Side-chain replacements in an antibody Fv modelled against ThiS

The target is the sulfur carrier protein ThiS from Rheinheimera.

Target sequence: MSEKIDIYLNGDRLQVAVGIDLQQLQQQFAADQQVAIALNTEIMPRRCWPERVLQARDQVLIFNLVAGG

Starting Fv, with each chain numbered sequentially: VH: QVQLVQSGGGVVQPRRSLRLSCAASGFTFGLMRMHWVRQAPGKGLEWVAVISGVRGDTYYADSVKGRFTVSRDNSKNTLYLQMNSLRAEDTSVYYCARVEPRPIGTGILVQVLDTWGQGTLVTVSS VL: QPVLTQPPSASGSPGQRVTISCSGSSSNFGRTDVNWYQQLPGTAPKLLIYSNNNRPSGVPDRFSGSKSGTSASLAISGLQSEDEAVYYCAADDESSPKGVVFGGGTKLTVL

A model of the two together, with the target as the first chain:
Amino acid sequence: MSEKIDIYLNGDRLQVAVGIDLQQLQQQFAADQQVAIALNTEIMPRRCWPERVLQARDQVLIFNLVAGG
Amino acid sequence: QVQLVQSGGGVVQPRRSLRLSCAASGFTFGLMRMHWVRQAPGKGLEWVAVISGVRGDTYYADSVKGRFTVSRDNSKNTLYLQMNSLRAEDTSVYYCARVEPRPIGTGILVQVLDTWGQGTLVTVSS
Amino acid sequence: QPVLTQPPSASGSPGQRVTISCSGSSSNFGRTDVNWYQQLPGTAPKLLIYSNNNRPSGVPDRFSGSKSGTSASLAISGLQSEDEAVYYCAADDESSPKGVVFGGGTKLTVL
């Protein structure tokens, strides 16, 4: 049986595989978009995404970067 | 610039239907929660509906539940409000609005209903 | 059904300070964050204050917000004629997940 955990993505509860990282999550939900990610309210630099493995009940925000104006 | 551009309003008879559109301009629509809020002439703001960005879960005010349907098409960067069985009391300016992350204090983000479209008038009149 | 109560009107002269109150009907109001919106005549609402006392970029510092257990308050110092608008408080609806409750709005007149 594949193991799953619950996380929150933009406030929505999702089941994801144990061992998923932020880059994999971004690829699944926001591929080819310029985005920023916050994990548990902390902004996560892009280079850290492949290294940050998600835990049960993690709060993830993925949001589009907006050109200044 | 980031804008929400609305269309689809007009004058319609009671018990008829109308679909409102709200399109993102100048950016990709994203995964953030979207709301519809309405304002009857000379009256205050009334929340109507919400659609979540990731799951697409929808929630409605009691006054419209069963008659209105919110949906979104991220490939077209467009939010929709399908309004069925329209009544005179549905006459309002309808706003779409987008939840945005905003900082509080040091490095903490909250989700806030921030960006609003220009509004679309719907008049339900026999 | 939570209700946010605001005075229907307020007024002041240029240069004065005015406050607009917002009180919630729910016993949980003390734990509820309040946002404020400005609606100039003929325009869409604009976020003015979020999470009780935070100003978005571009909002003058003469606008400020506060909240104590029974009410939230919007203060406008150095009142200017362009501040004439309707001001709404808003909070998440405790009885409707992901819904929003707006106050009835306060029409500010600059004399």

All structures and binding effects below come from computation rather than measurement.

1. Engineered into the starting design, VH R33Y/L109Y is predicted to tighten binding greatly. In CDR-H1, Arg33 only grazes target Asn10, Gly11 and Asp12, whereas Tyr33 packs against Asn10 and Gly11 and hydrogen-bonds to the Gly11 backbone. In CDR-H3, Tyr109 keeps the leucine's contacts with target Ile43 and Phe63, loses Leu61 and adds a backbone-to-backbone hydrogen bond with Thr41. Either aromatic ring may supply the gain. This variant becomes the incumbent.

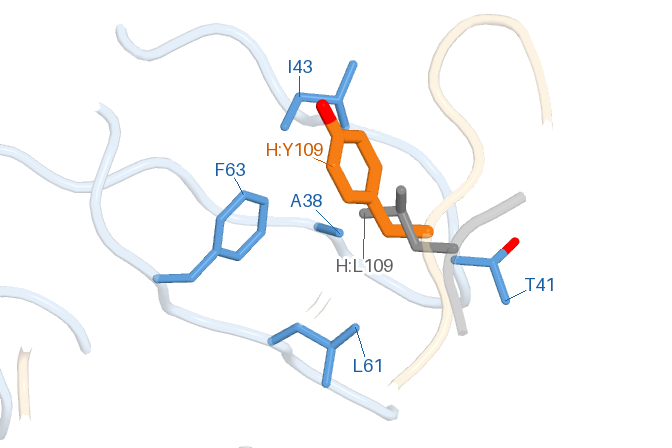
VH L109Y beside target Thr41, Ile43, Leu61 and Phe63, with the old side chain gray, the new one orange and target residues blue. Dashes in these pictures mark polar contacts in a single prediction; a bond that most other predictions lack is treated as absent in the text.

2. Evaluated next, VH G30N/M32Y/R55T is predicted to bind more strongly than the incumbent. VH Asn30 reaches the backbone of target Phe29, a hydrogen bond that glycine lacks. Like methionine, VH Tyr32 packs against target Phe63, but it also contacts Asn64, hydrogen-bonding to its side chain and backbone. In CDR-H2, Thr55 gives up the arginine's hydrogen bonds and its reach to target Arg13 and Leu14, touching only Asp12. The new CDR-H1 bonds plausibly outweigh that loss. All three replacements are carried forward.

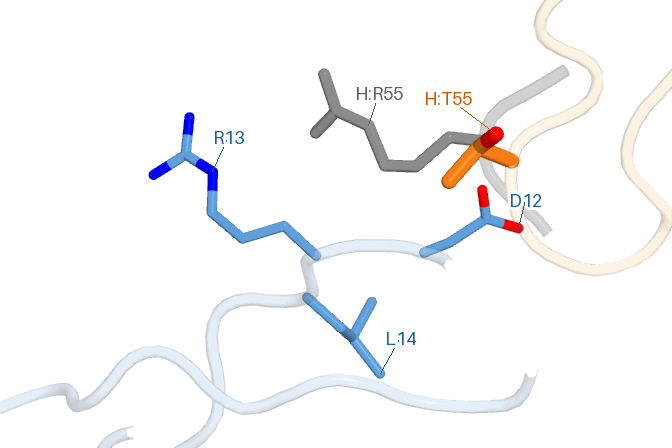
VH R55T beside target Asp12, Arg13 and Leu14.

3. Consider VH T28Y/L31F/Y33H, which is predicted to hurt binding badly. VH Tyr28 loses the threonine's side-chain hydrogen bonds to target Gln33 and Asn64. VH Phe31 leaves target Phe29 for Ala30, Gln33, Val35 and Phe63, while VH His33 trades Asp12 for the Asn10 backbone. A new salt bridge from VL Lys98 to target Asp12 does not compensate. Bulkier rings at 28 and 31 may disturb the loop's fit, and the incumbent stays.

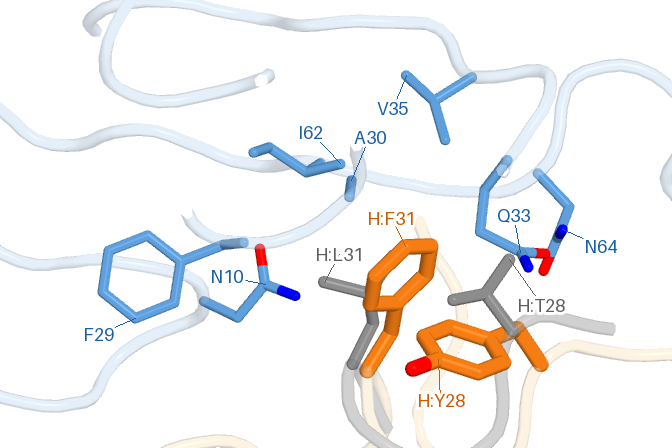
VH L31F and T28Y near target Phe29, Gln33, Val35, Ile62 and Asn64.

4. For VH G26I/P101R with VL S57I, computed binding is far weaker than the incumbent's. No reliable pose emerges, so the new contacts are unknown. In the incumbent, VH Gly26 makes no steady contact, VL Ser57 merely brushes target Gly69, and VH Pro101 rests against Phe63. A long, charged arginine may suit that aromatic surface poorly, though any of the three replacements could be responsible.

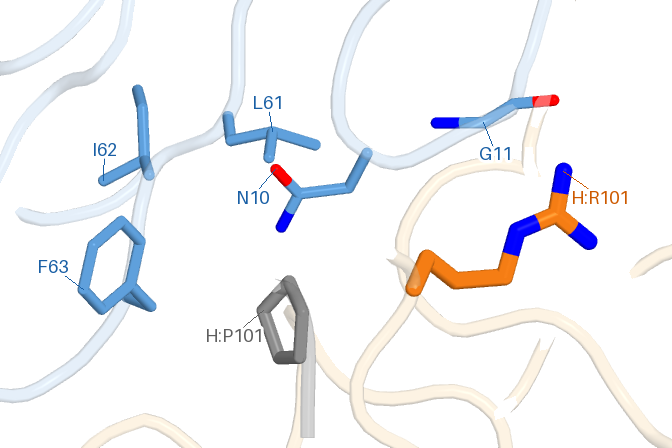
VH P101R, laid onto the incumbent's pose, near target Leu61, Ile62 and Phe63.

5. The prediction is that VH S52H/V54L/R102N weakens binding greatly. The complex cannot be placed with confidence. In the incumbent, VH Ser52 hydrogen-bonds to target Asp12, VH Val54 sits against Leu9, Asp12 and Phe29, and VH Arg102 has no lasting contact. Enlarging both CDR-H2 residues may crowd the surface around Asp12.

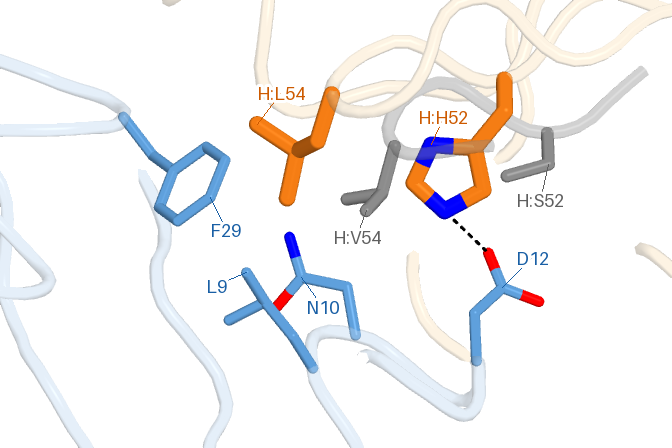
VH V54L and S52H near target Leu9, Asp12 and Phe29.

6. Introduced into the incumbent, VH F27W/S52F/Y109R is expected to loosen binding sharply. Again there is no dependable pose. VH Phe27 only skims target Asn64, but the other replacements remove the serine hydroxyl that bonds to Asp12 and put a charge where the tyrosine meets Leu61. Either loss is a plausible cause.

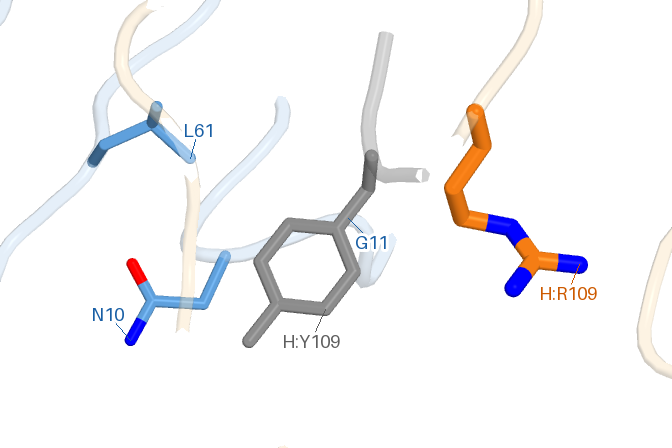
VH Y109R near target Asn10, Gly11 and Leu61.

7. On evaluation, VH Y32M is predicted to bind more weakly than the incumbent. The restored methionine still lies against target Phe63 but loses the packing and hydrogen bonds with Asn64, and VH Thr28 loses its bond to Gln33. Backbone hydrogen bonds gained at target Asp12 and Thr41 do not make up the difference. This single reversion supports keeping Tyr32, probably for its polar hold on Asn64.

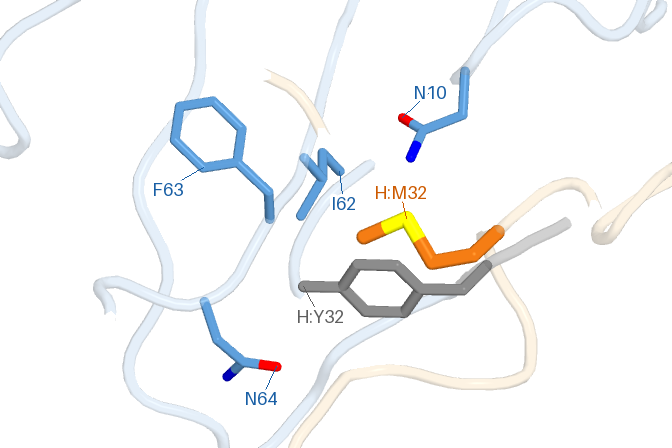
VH Y32M beside target Phe63 and Asn64.

8. Consider VH T55A, which hurts predicted binding. Alanine still touches target Asp12, and the backbones of VH Ala55 and Val54 both gain hydrogen bonds to it. The contacts therefore do not explain the decline, and Thr55 is retained.

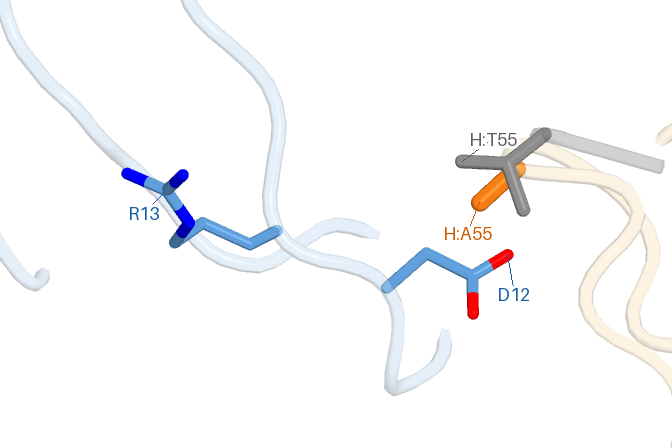
VH T55A beside target Asp12 and Arg13.

9. For VH T28I/Y109P, modelled binding is much weaker than the incumbent's. VH Ile28 packs against target Gln33 and Asn64 and keeps the backbone bond to Asn64, but has no hydroxyl to offer either amide. VH Pro109 contacts target Gly11 instead of Leu61. As with tyrosine at 28, losing the threonine's side-chain bonds may matter, although the proline could equally be the cause.

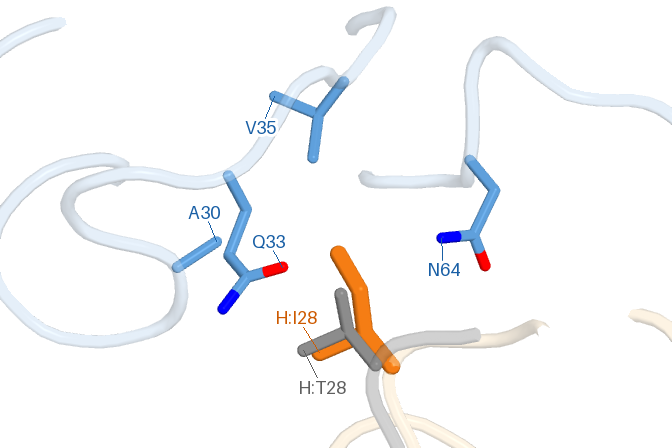
VH T28I beside target Gln33 and Asn64.

10. The expectation is that VH L31I/Y109T weakens binding. VH Ile31 reproduces the leucine's backbone hydrogen bond to target Asn10 and its packing against Phe29 and Ile62. VH Thr109, however, loses Leu61 and finds no steady partner. The shorter side chain at 109 is the likelier cause, though it is not isolated here.

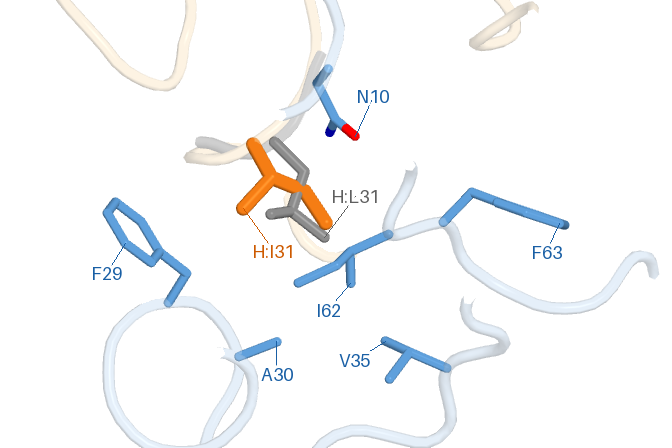
VH L31I among target Asn10, Phe29 and Ile62.

11. Built into the incumbent, VH F27L/P103T is predicted to loosen binding. VH Leu27 grazes target Asn64 just as phenylalanine does. VH Thr103 brushes target Ala38, Thr41 and Leu61, where proline has no steady contact. These marginal contacts give no explanation; the original residues may instead help to shape CDR-H1 and CDR-H3.

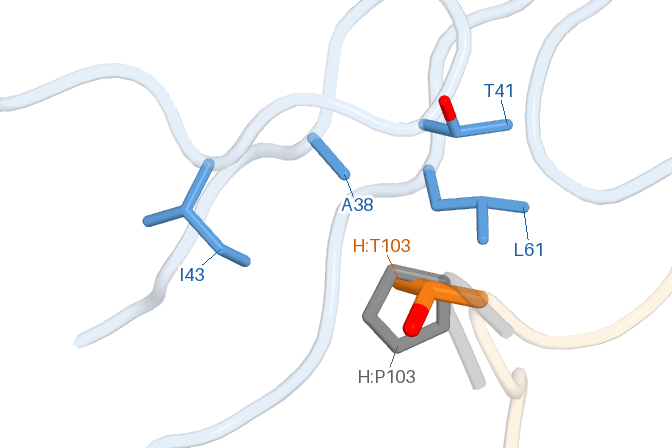
VH P103T near target Ala38, Thr41 and Leu61.

12. Evaluated in turn, VH G26A/L31G is predicted to bind far more weakly than the incumbent. No trustworthy pose is obtained. Glycine at 31 removes the side chain that lies against target Phe29 and Ile62, probably leaving a hydrophobic gap. VH Gly26 has no steady contact, but both variants that replace it lack a reliable pose, so it may also matter.

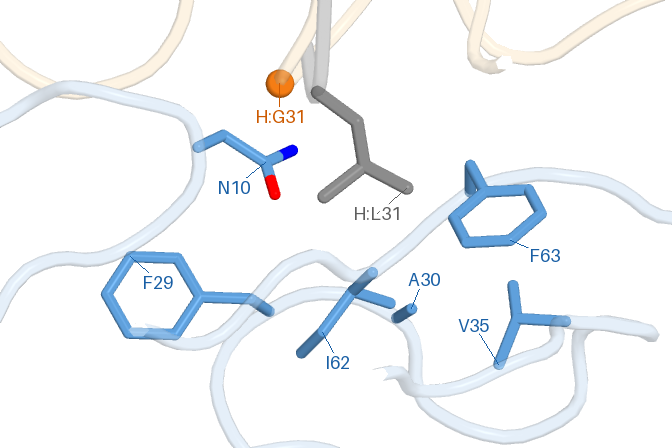
VH L31G, laid onto the incumbent's pose, near target Asn10, Phe29 and Ile62.

13. Consider VH Y109A, which is predicted to hurt binding. Alanine loses the tyrosine's packing against target Leu61 and only skims Gly11. A new contact between VH Pro103 and target Ile43 does not compensate. This isolated replacement suggests that position 109 needs a large side chain to cover the hydrophobic surface, consistent with the threonine and proline variants.

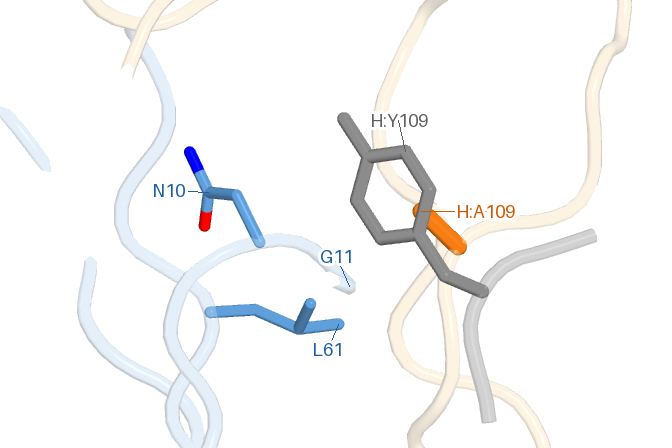
VH Y109A near target Gly11 and Leu61.

14. For VH L113I, computed binding is stronger than the incumbent's. Neither residue makes steady contact with the target, so the interface offers no direct explanation. The β-branched isoleucine may favor a useful CDR-H3 conformation, but this is conjecture. The variant becomes the incumbent.

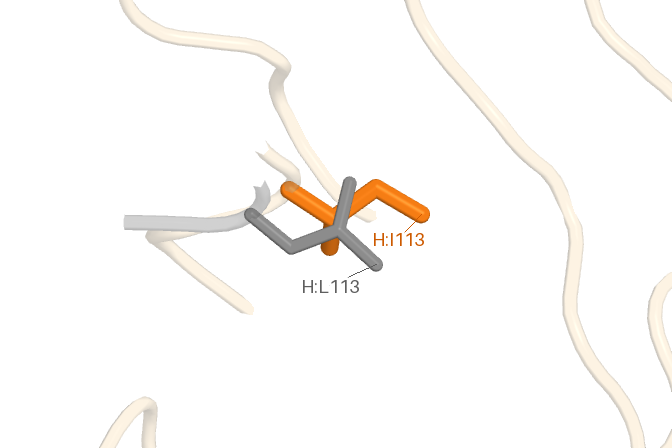
VH L113I, with no target residue close enough to be drawn.

15. The prediction is that VH N30M/L31V/Y32L weakens binding greatly. VH Met30 packs against target Phe29 but loses the hydrogen bond to its backbone. VH Val31 keeps Phe29 and Ile62 and adds Leu9, yet no longer hydrogen-bonds to Asn10. VH Leu32 gives up Asn64 and only brushes Asn10 and Ile62. The pose shifts, and VL Lys98 loses its bond to target Gly11. Nonpolar contact apparently cannot replace this loop's hydrogen bonds.

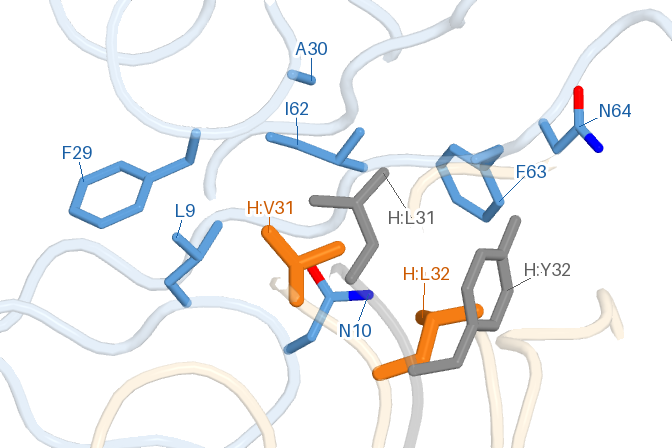
VH L31V and Y32L near target Asn10, Phe29, Ile62 and Asn64.

16. Engineered into the incumbent, VH V54R/Q111T is expected to loosen binding greatly. VH Arg54 retains target Leu9, Leu14 and Phe29 and hydrogen-bonds to the backbone of Asp12 and Arg13. VH Thr111 exchanges the glutamine's bond to the target Asn10 backbone for packing against Leu61. CDR-H3 gains backbone bonds at target Thr41 and Ile43, but VH Asn30 and Leu31 both lose Phe29. A charge in this hydrophobic patch, or the lost bond to Asn10, may be responsible.

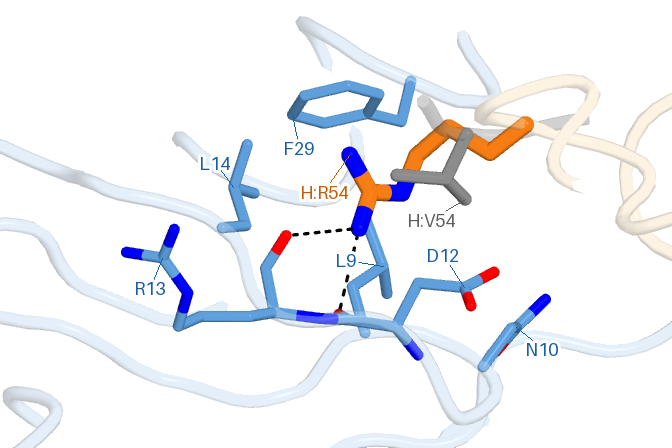
VH V54R beside target Leu9, Asp12, Arg13, Leu14 and Phe29.

The best design overall is variant 14, carrying VH G30N/M32Y/R33Y/R55T/L109Y/L113I with VL unchanged. It has a confidently modelled interface and is predicted to bind far more strongly than the starting Fv.

Final sequence: VH: QVQLVQSGGGVVQPRRSLRLSCAASGFTFNLYYMHWVRQAPGKGLEWVAVISGVTGDTYYADSVKGRFTVSRDNSKNTLYLQMNSLRAEDTSVYYCARVEPRPIGTGIYVQVIDTWGQGTLVTVSS VL: QPVLTQPPSASGSPGQRVTISCSGSSSNFGRTDVNWYQQLPGTAPKLLIYSNNNRPSGVPDRFSGSKSGTSASLAISGLQSEDEAVYYCAADDESSPKGVVFGGGTKLTVL

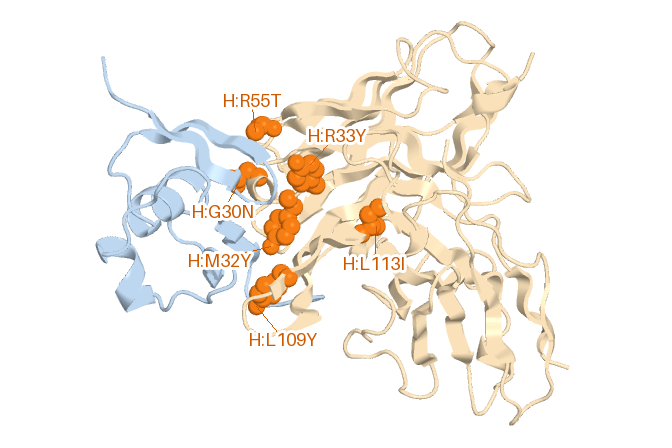
The final complex, with ThiS pale blue, the Fv pale orange and side chains that differ from the start shown as orange spheres.

Against ThiS, the predictions favor hydrophobic packing bordered by hydrogen bonds, mostly from VH. In CDR-H1, they favor a small hydroxyl-bearing residue at 28 for target Gln33 and Asn64, an amide at 30 for the Phe29 backbone, leucine at 31 against Phe29 and Ile62, and tyrosine at 32 for Asn64. Target Asp12 is met by VH Tyr33, Ser52 and Thr55, while the compact VH Val54 covers Leu9, Leu14 and Phe29. In CDR-H3, a large uncharged side chain is favored at 109, where tyrosine spans target Ala38, Ile43, Leu61 and Phe63, with Pro101 also against Phe63. VH Gln111 and VL Lys98 hydrogen-bond to the target backbone at Asn10 and Gly11.

Single replacements support only VH Tyr32, Thr55, Tyr109 and Ile113; the other preferences are inferred from contacts and combined variants. The predictions argue against bulky rings at VH 52, arginine on the hydrophobic patches, shortening VH 31 or 109, and exchanging the polar groups of CDR-H1 for nonpolar ones. Extra backbone hydrogen bonds to target Asp12 recur in variants with weaker predicted binding, so added contacts alone are a poor guide.